Mutating a nanobody against a DUF4286 family protein

The target is a DUF4286 family protein from Chitinophagaceae: MILYNVTIKPDWDIHEAWVEWMKGEHFNDMQSTGLIKRCQLLRLLDMDESDGPTYACQYFLDGLADYQEYLDKFADDMRQRGDRLWAGKYVAFRSLMEIVN

The starting nanobody, numbered sequentially rather than by an antibody scheme, is: QVQLQESGGGLVQAGGSLRLSCAASAAVVSLNAMGWYRQAPGKERAAAAAAFSNGKIMAADSVKGRFTISRDNAKNTVYLQMNSLKPEDTAVYYCAADAEDYYASLYWGQGTQVTVSS

Predicted complex (target, then binder):
């Protein structure tokens, strides 16, 4: 099983709306691809929060082939949907992990 | 893709300072983030700080106030100024970069040892 993790730091002034959008809309959009089986939103503890909180958006996929298909077919559209609302008001980076237990 | 060249590690007394540097040879892609992870003996690798191309940062609360991350976008270089060093800061420090290429996750340097003696 593959964990696609996106670490995101939204600005303080948008973070509540961003969390509501993530939970109420974006996770449903991700799951509607048929490739993302589960979504989880975590807030990172022990982070410097002077200019915003830090979250992990975790997307669970069955395998690397499903991740590759997500990238090829959906990732650009999903990024554009987020950027229409939040461009310039967050930073994020990606990490890809295999669940080994 | 991206090759990372680290420098600036070494042995220092507690209370001392070190400045780490990491230059990226980015041939064809923009770098979204450059940062530092550290791995203490017997521990998993953990994020210390990252700097984004737009000037924003992420940092662990444990390094706030003592470590300062900065980035020179023109040189594709990230710096970690480490002040008031403690023995607990002893670790291998890894440079990492998140390129804007479509299929890459993080690119990693080979690591530089920082040893803080009491």
């Amino acid at each position: 099983m593959i964990l696609y993790n996106v670490t995101i730091k939204p600005d303080w002034d948008i973070h509540e709306a961003w969390v509501e959008w993530m939970k109420g809309e974006h996770f449903n959009d991700m799951q509607s691809t048929g490739l993302i089986k589960r979504c989880q939103l975590l807030r990172l503890l022990d982070m410097d929060e002077s200019d915003g909180p830090t979250y992990a958006c975790q997307y669970f996929l069955d395998g690397l082939a499903d991740y590759q298909e997500y990238l090829d077919k959906f990732a650009d559209d999903m990024r554009q949907r987020g950027d229409r609302l939040w461009a310039g008001k967050y930073v994020a980076f990606r990490s890809l992990m295999e669940i080994v237990n | 893709q991206v090759q990372l060249q680290e420098s600036g590690g070494g042995l220092v007394q507690a209370g001392g300072s070190l400045r780490l540097s990491c230059a990226a040879s980015a041939a064809v892609v923009s770098l979204n983030a450059m940062g530092w992870y550290r791995q203490a003996p017997g521990k998993e690798r953990a994020a210390a700080a990252a700097a984004f191309s737009n000037g924003k940062i992420m940092a662990a609360d444990s390094v706030k106030g003592r470590f300062t991350i900065s980035r020179d976008n023109a040189k594709n270089t990230v710096y970690l100024q480490m002040n008031s060093l403690k023995p607990e800061d002893t670790a291998v420090y890894y440079c990492a970069a998140d390129a804007e290429d479509y299929y890459a996750s993080l690119y990693w340097g080979q690591g530089t040892q920082v040893t803080v003696s009491s």

All structures here are modeled, and every effect on binding is a prediction rather than a measurement.

The first mutant carries K56R, Y102K and L106A, and it ranks better than the starting nanobody. In the binder's CDR2 loop, K56 forms a salt bridge with target D11, hydrogen bonds to the backbone of target G88 and rests against target V91. Arginine gives up the G88 bond but also reaches target D51, plausibly because its broad charged tip can span neighboring acids. In CDR3, K102 loses the tyrosine's packing against target L71, while position 106 stays peripheral. Binder A33 and D98 gain contacts as I57 and M58 lose some, so no single mutation can take the credit. This mutant becomes the template, the design on which further mutations are made.

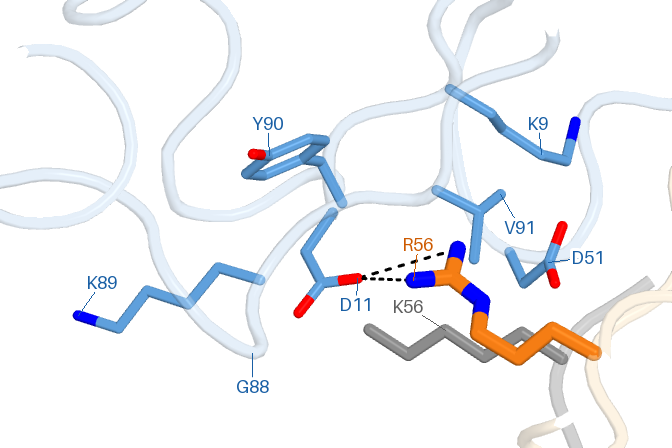
K56R is shown with the old side chain in gray, the new one in orange and target residues, including D11, D51 and V91, in blue. Each close-up shows one of several predicted models, with close polar atoms joined by dashes; the description keeps to bonds found in a majority of the models.

F52V with A99D is predicted to impair binding severely. In the template, F52 of CDR2 lies across target strand residues V91, A92 and F93, and the backbone of binder A99 bonds to target R94. The mutant cannot be placed reliably on the target. Valine may be too small to cover that hydrophobic patch, although the new charge in CDR3 could also contribute.

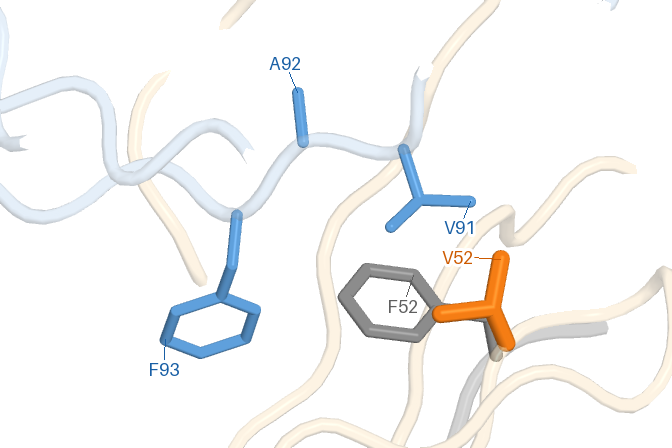
F52V is shown beside target V91, A92 and F93.

Combining A33W and I57L also ranks far worse than the template. Binder A33, in CDR1, sits against target F93, whereas I57 only grazes target K9 and D51. No dependable binding mode emerges, so the cause is uncertain, but tryptophan probably needs much more room than the alanine's site offers.

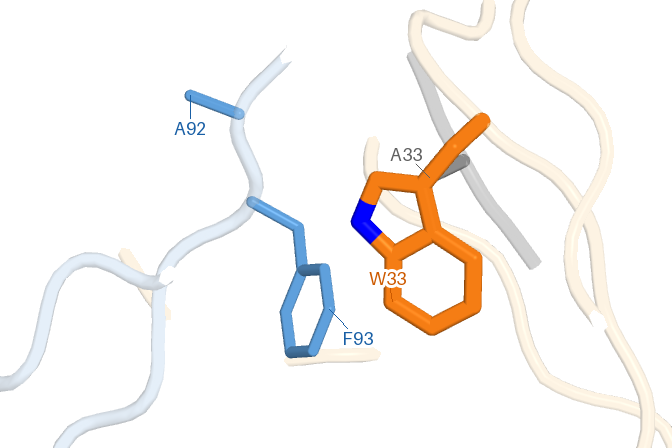
A33W appears with target A92 and F93.

The CDR3 mutations K102Y and Y103F leave the ranking about unchanged. The restored tyrosine at 102 only brushes target L71, and F103 leans on that leucine as Y103 does. A bond from the backbone of binder D101 to target R94 disappears. In this pose, neither the charge at 102 nor the hydroxyl at 103 seems to matter much, and the template is kept.

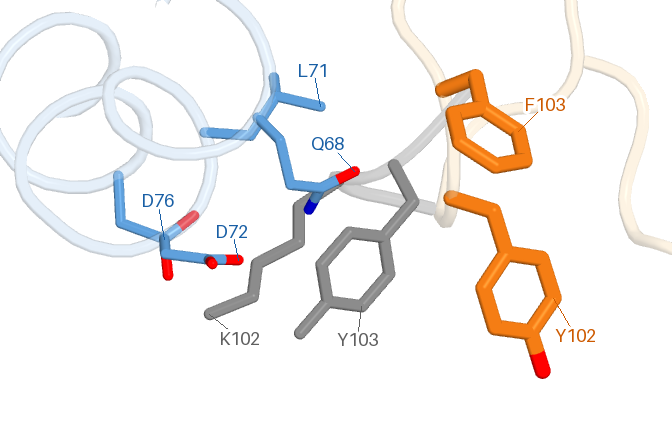
Y103F and K102Y are drawn with target Q68, L71, D72 and D76.

A mutant bearing N32S and I57N is inferior by the score. In CDR1, N32 hydrogen bonds to the backbone of target A92, but the shorter serine makes no lasting contact. Binder F52 also loses its packing against target F93. Position 57 stays at the fringe with either side chain, so the loss at 32 is the likelier explanation.

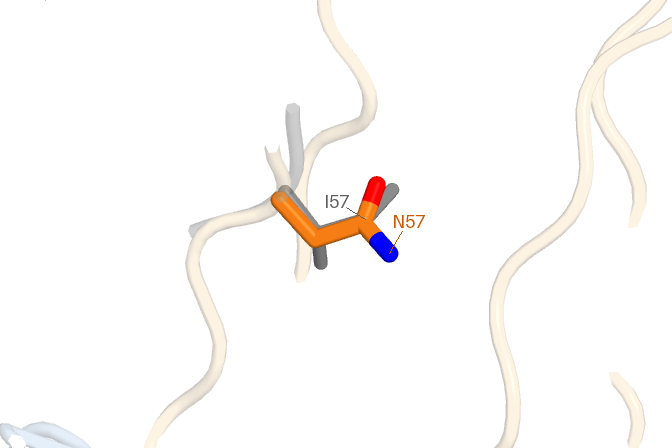
I57N is shown with no target residue close enough to be drawn.

Together, A59Y and Y103L are predicted to diminish binding. Binder residue 59 pairs with target D48 through the backbone, and that bond survives the larger side chain. L103, however, only skims target Y67 and L71, where the tyrosine ring packs against L71. Binder M58 also loses contact with target T7 and I8, and binder D101 loses its bond to target R94. The cost may therefore be spread across both CDR2 and CDR3.

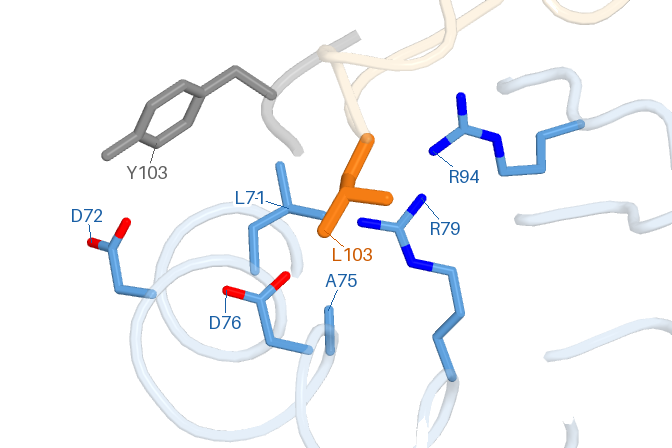
Y103L is shown with target residues including L71, A75, D76 and R79.

With D98E and S105A, both in CDR3, the nanobody is predicted to bind more tightly. E98 keeps all that the aspartate does: it lies against target F93 and R94, bonds to the R94 backbone and pairs with that arginine's charge. Where S105 is only loosely engaged, A105 nestles against target S95 and L96, and its backbone bonds to target Y67. Binder A96 now meets target F93, and binder Y103 gains hydrogen bonds to target Y4 and R79, while the backbones of binder A99 and D101 release target R94. The longer acid and less polar alanine may together let the loop settle differently. Both enter the template.

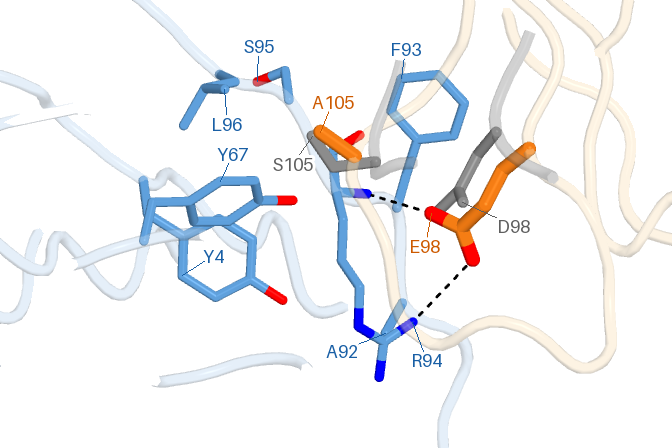
D98E and S105A appear with target residues including Y67, F93, R94, S95 and L96.

The CDR2 mutant F52H, N54H and I57L ranks far worse than this new template. It has no trustworthy pose, leaving only the old contacts to reason from. Binder N54 and I57 are marginal, while F52 covers target V91 through F93, so the smaller, more polar ring at 52 is the main suspect.

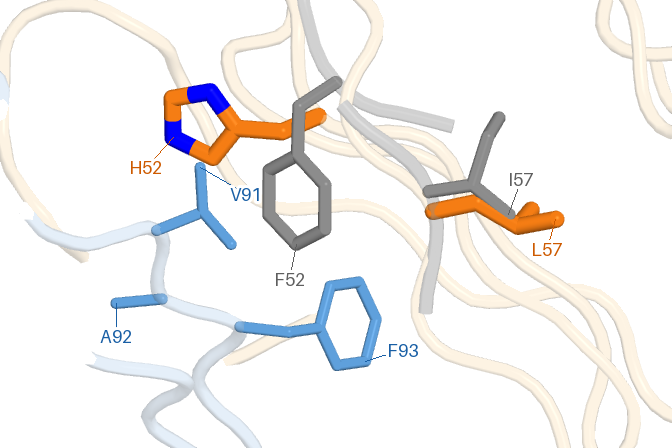
F52H and I57L are drawn with target V91, A92 and F93.

Pairing F52Y with Y103H is predicted to diminish binding sharply. In the template, Y103 lies against target D76 and R79 and hydrogen bonds to both, which the shorter histidine might not manage. Tyrosine at 52 brings a hydroxyl to a hydrophobic contact. The modeled complex is too uncertain to separate these effects.

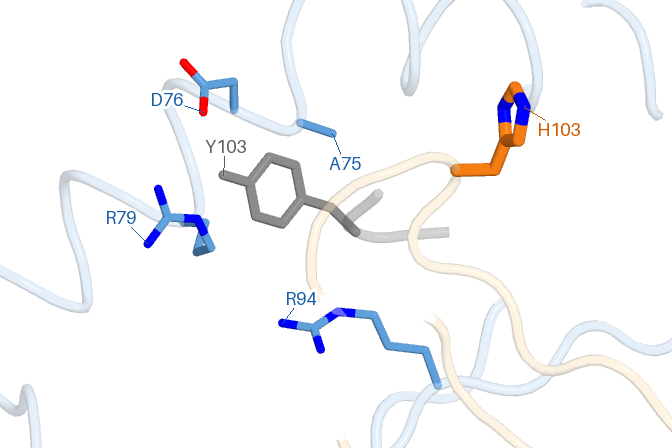
Y103H is laid onto the earlier design's pose beside target A75, D76, R79 and R94.

F52Y with R56K is far inferior by the score. Again no reliable complex forms, this time with binder Y103 intact. Lysine may forfeit the arginine's salt bridge to target D51, but the starting nanobody docks with lysine there. That points toward F52Y, whose hydroxyl may be crowded or lack a polar partner.

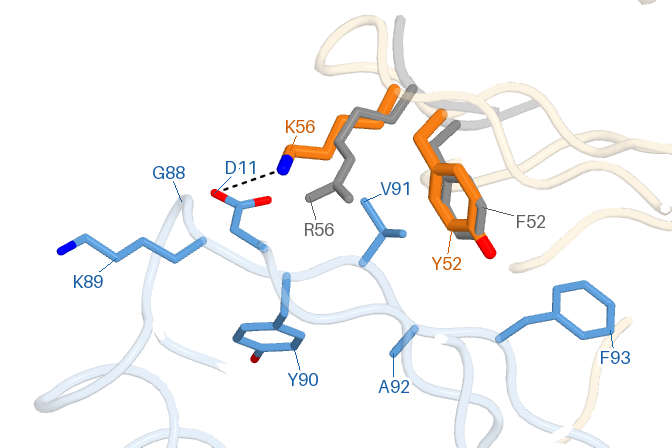
R56K and F52Y are shown with target residues including D11, V91, A92 and F93.

When F52Y comes with R56L, the mutant is predicted to bind much more weakly. Leucine could in principle still touch target V91, but it cannot form salt bridges with target D11 and D51. The pose is unresolved, as in the other F52Y mutants, which strengthens the case against tyrosine without testing it alone.

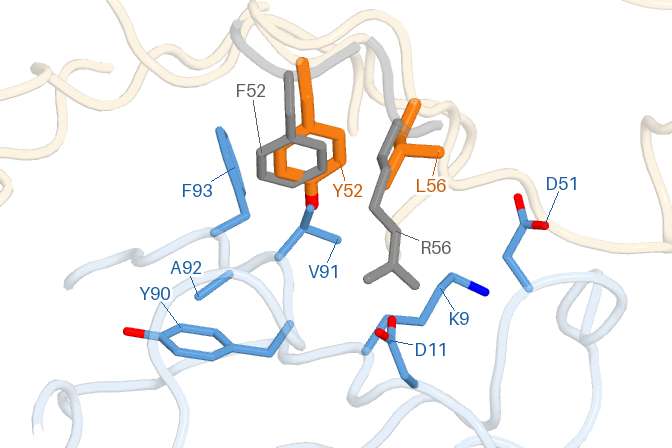
R56L and F52Y appear with target residues including D11, D51, V91 and F93.

A mutant with I57H, M58F and A96I ranks far worse. In CDR2, the template's M58 lies along target T7, I8 and K9, and phenylalanine trades I8 for target V91. Binder I96 still meets target F93, but binder A33 no longer does. H57 remains peripheral, and binder R56 gains a bond to the backbone of target K9. These modest shifts do not explain so large a drop, though bulkier, stiffer side chains may spoil the fit.

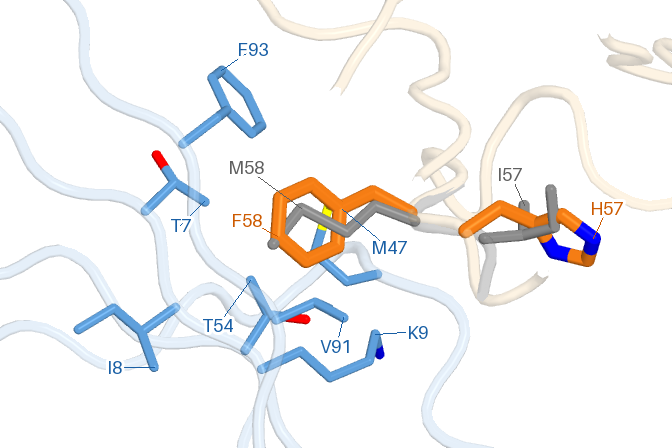
M58F and I57H are drawn with target residues including T7, I8, K9 and V91.

Introducing A33S, M58Q and A105H is predicted to impair binding greatly. Each replaces a nonpolar contact residue with a more polar one: binder A33 faces target F93, M58 faces target T7 through K9, and A105 faces target S95 and L96. Burying polar groups is costly unless they find partners, but without a credible pose the blame cannot be assigned.

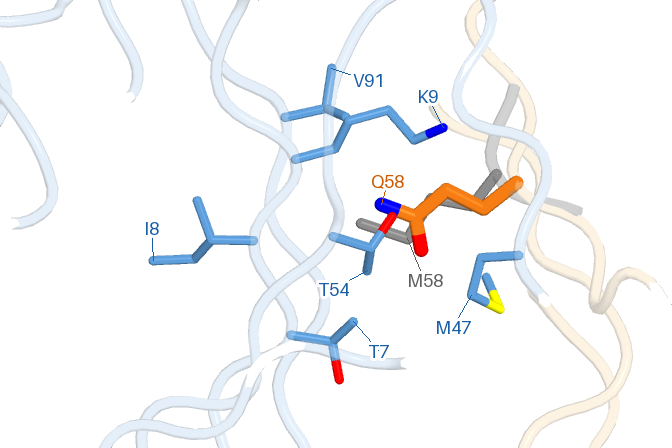
M58Q is shown among target T7, I8, K9, M47, T54 and V91.

R56F plus M58I is much inferior to the template by the score. Phenylalanine removes the positive charge that faces target D11 and D51. Isoleucine branches close to the backbone and may follow the target surface less easily than flexible methionine. Either could explain why the mutant finds no convincing placement.

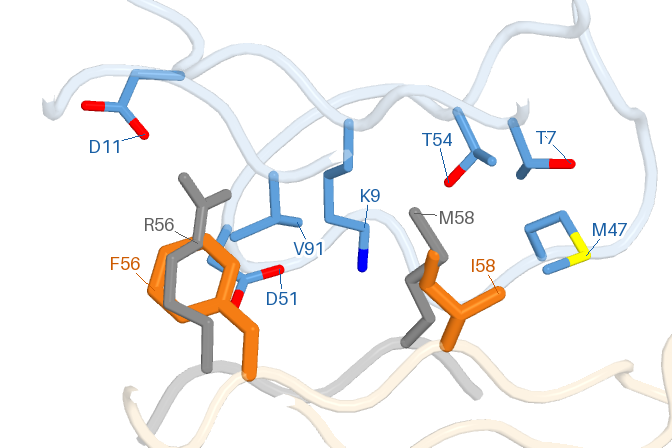
R56F and M58I appear with target residues including T7, K9, D11 and D51.

The combination of F52L, R56L and Y103P ranks far worse. It removes the ring over target V91 through F93, the charge beside target D11 and D51, and the tyrosine against target D76 and R79. Proline may also distort CDR3. No clear pose results, and with so much changed, little can be learned about any one site.

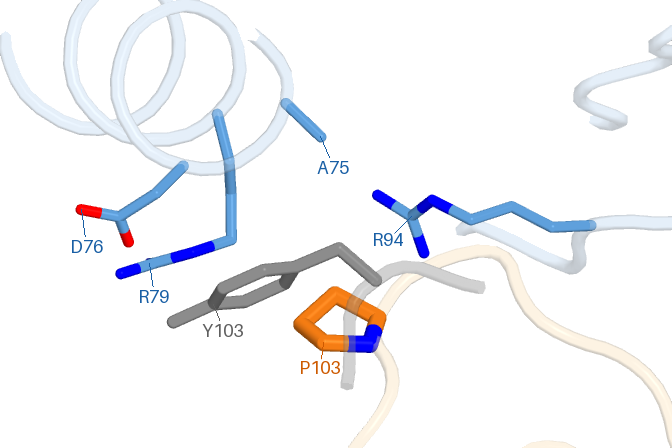
Y103P is overlaid on the earlier design's pose with target A75, D76, R79 and R94.

With R56K, E98D and A99P, the nanobody is predicted to bind more weakly. K56 holds target D11 but lets go of target D51. D98 makes the same kinds of contact as glutamate, and the backbones of binder P99 and D101 bond to target R94. Meanwhile, binder Y37 and A96 come away from target F93. The lost salt bridge and looser packing plausibly outweigh the gains, and the template stands.

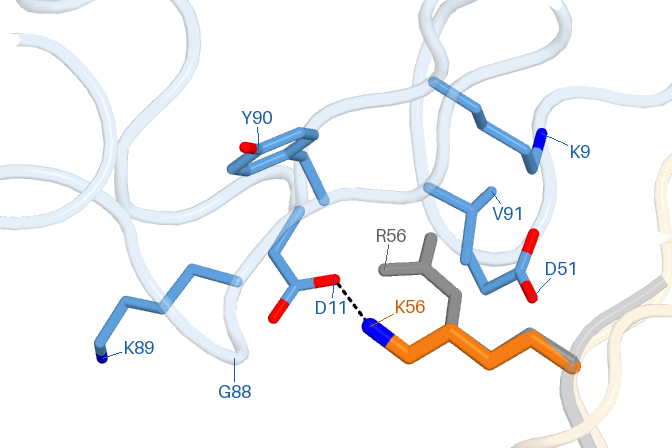
R56K is drawn with target residues including D11, D51 and V91.

L31F and K102D together are superior by the score. Neither position, in CDR1 and CDR3 respectively, touches the target steadily before or after. The visible change is at binder M58, which shifts from target I8 and K9 toward target M47 and T54. The contacts do not account for the improvement, which might reflect loop shape or overall charge. Both mutations are carried into the template.

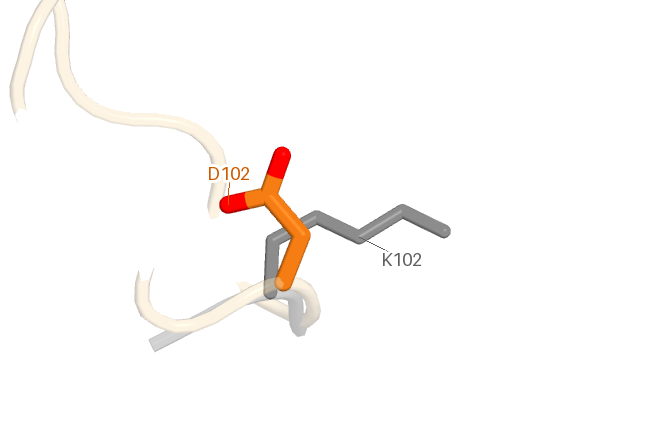
K102D is shown with no target residue near enough to be drawn.

Adding S53K and A105V gives a mutant that ranks worse. V105 keeps the packing against target S95 and L96 and extends it to target Y4 and R94, but loses the backbone bond to target Y67. Position 53, in CDR2, has no stable contact as serine or lysine. Binder M58 moves from target M47 and T54 to target I8, K9 and V91, and binder A96 leaves target F93. Which mutation is responsible is unclear from these contacts.

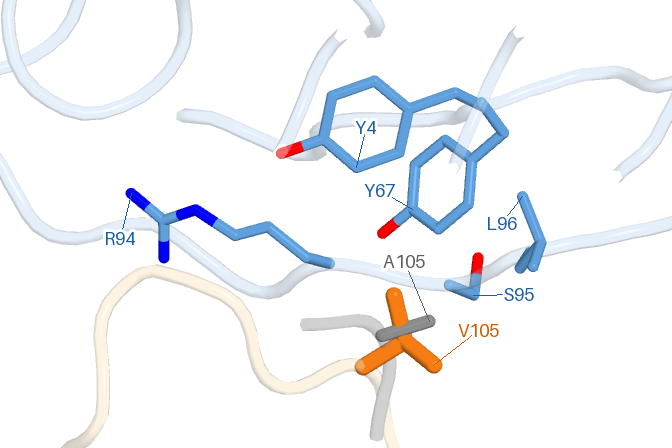
A105V appears with target Y4, Y67, R94, S95 and L96.

A99P with A105V is predicted to boost binding. V105 makes the same trade as before, exchanging the bond to target Y67 for broader packing. P99 has no steady target contact, but may stiffen CDR3 in a useful shape. Binder D102 now bonds through its backbone to target R79 as binder Y103 releases that residue, though D102 also approaches the like charge of target D76. Each mutation has also appeared in a mutant that ranks worse, so neither can be judged apart from its companions. Both are kept.

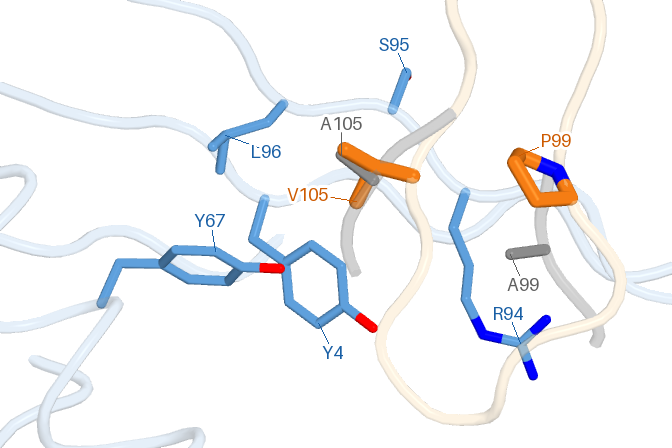
A105V and A99P are drawn with target Y4, Y67, R94, S95 and L96.

This mutant is the best design overall. It ranks far better than the start, and its interface is predicted with confidence. It carries L31F, K56R, D98E, A99P, Y102D, S105V and L106A, giving the sequence: QVQLQESGGGLVQAGGSLRLSCAASAAVVSFNAMGWYRQAPGKERAAAAAAFSNGRIMAADSVKGRFTISRDNAKNTVYLQMNSLKPEDTAVYYCAAEPEDDYAVAYWGQGTQVTVSS

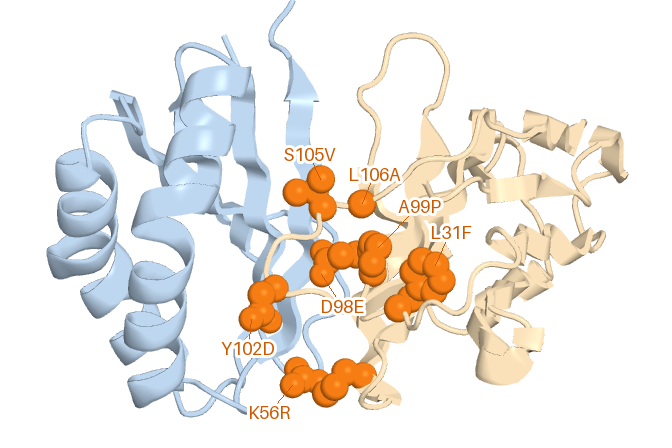
The whole final complex is shown with the target in pale blue, the binder in pale orange and the side chains that differ from the start as orange spheres.

Against this target, the predictions favor close, largely hydrophobic packing along the strand from target V91 to L96. Target F93 is the hub, surrounded by binder aromatics Y37, F52 and W108 and the small A33, A96 and A106. Phenylalanine appears best suited to position 52, flexible methionine to 58, and a compact nonpolar residue to 105. Binder N32, E98 and A106 secure the strand through hydrogen bonds to its backbone.

Around that core, the predictions favor complementary charges: arginine at 56 for target D11 and D51, lysine at 64 for target D48, and glutamate at 98 for target R94. The backbones of binder A59 and D61 hold the target's acidic loop at D48 and D46, while an aromatic ring at 103 covers the helical surface at target L71, A75 and D76. Position 102 looks tolerant, though its final aspartate forms a salt bridge with target R79.

The predictions disfavor mutants that replace F52, even with tyrosine, or that remove the charge at 56, shorten N32, put bulk or polarity at 33, or make 58 aromatic, branched or polar. Because every mutant changes several residues at once, these preferences are inferences, strongest where the same pattern recurs with different partners.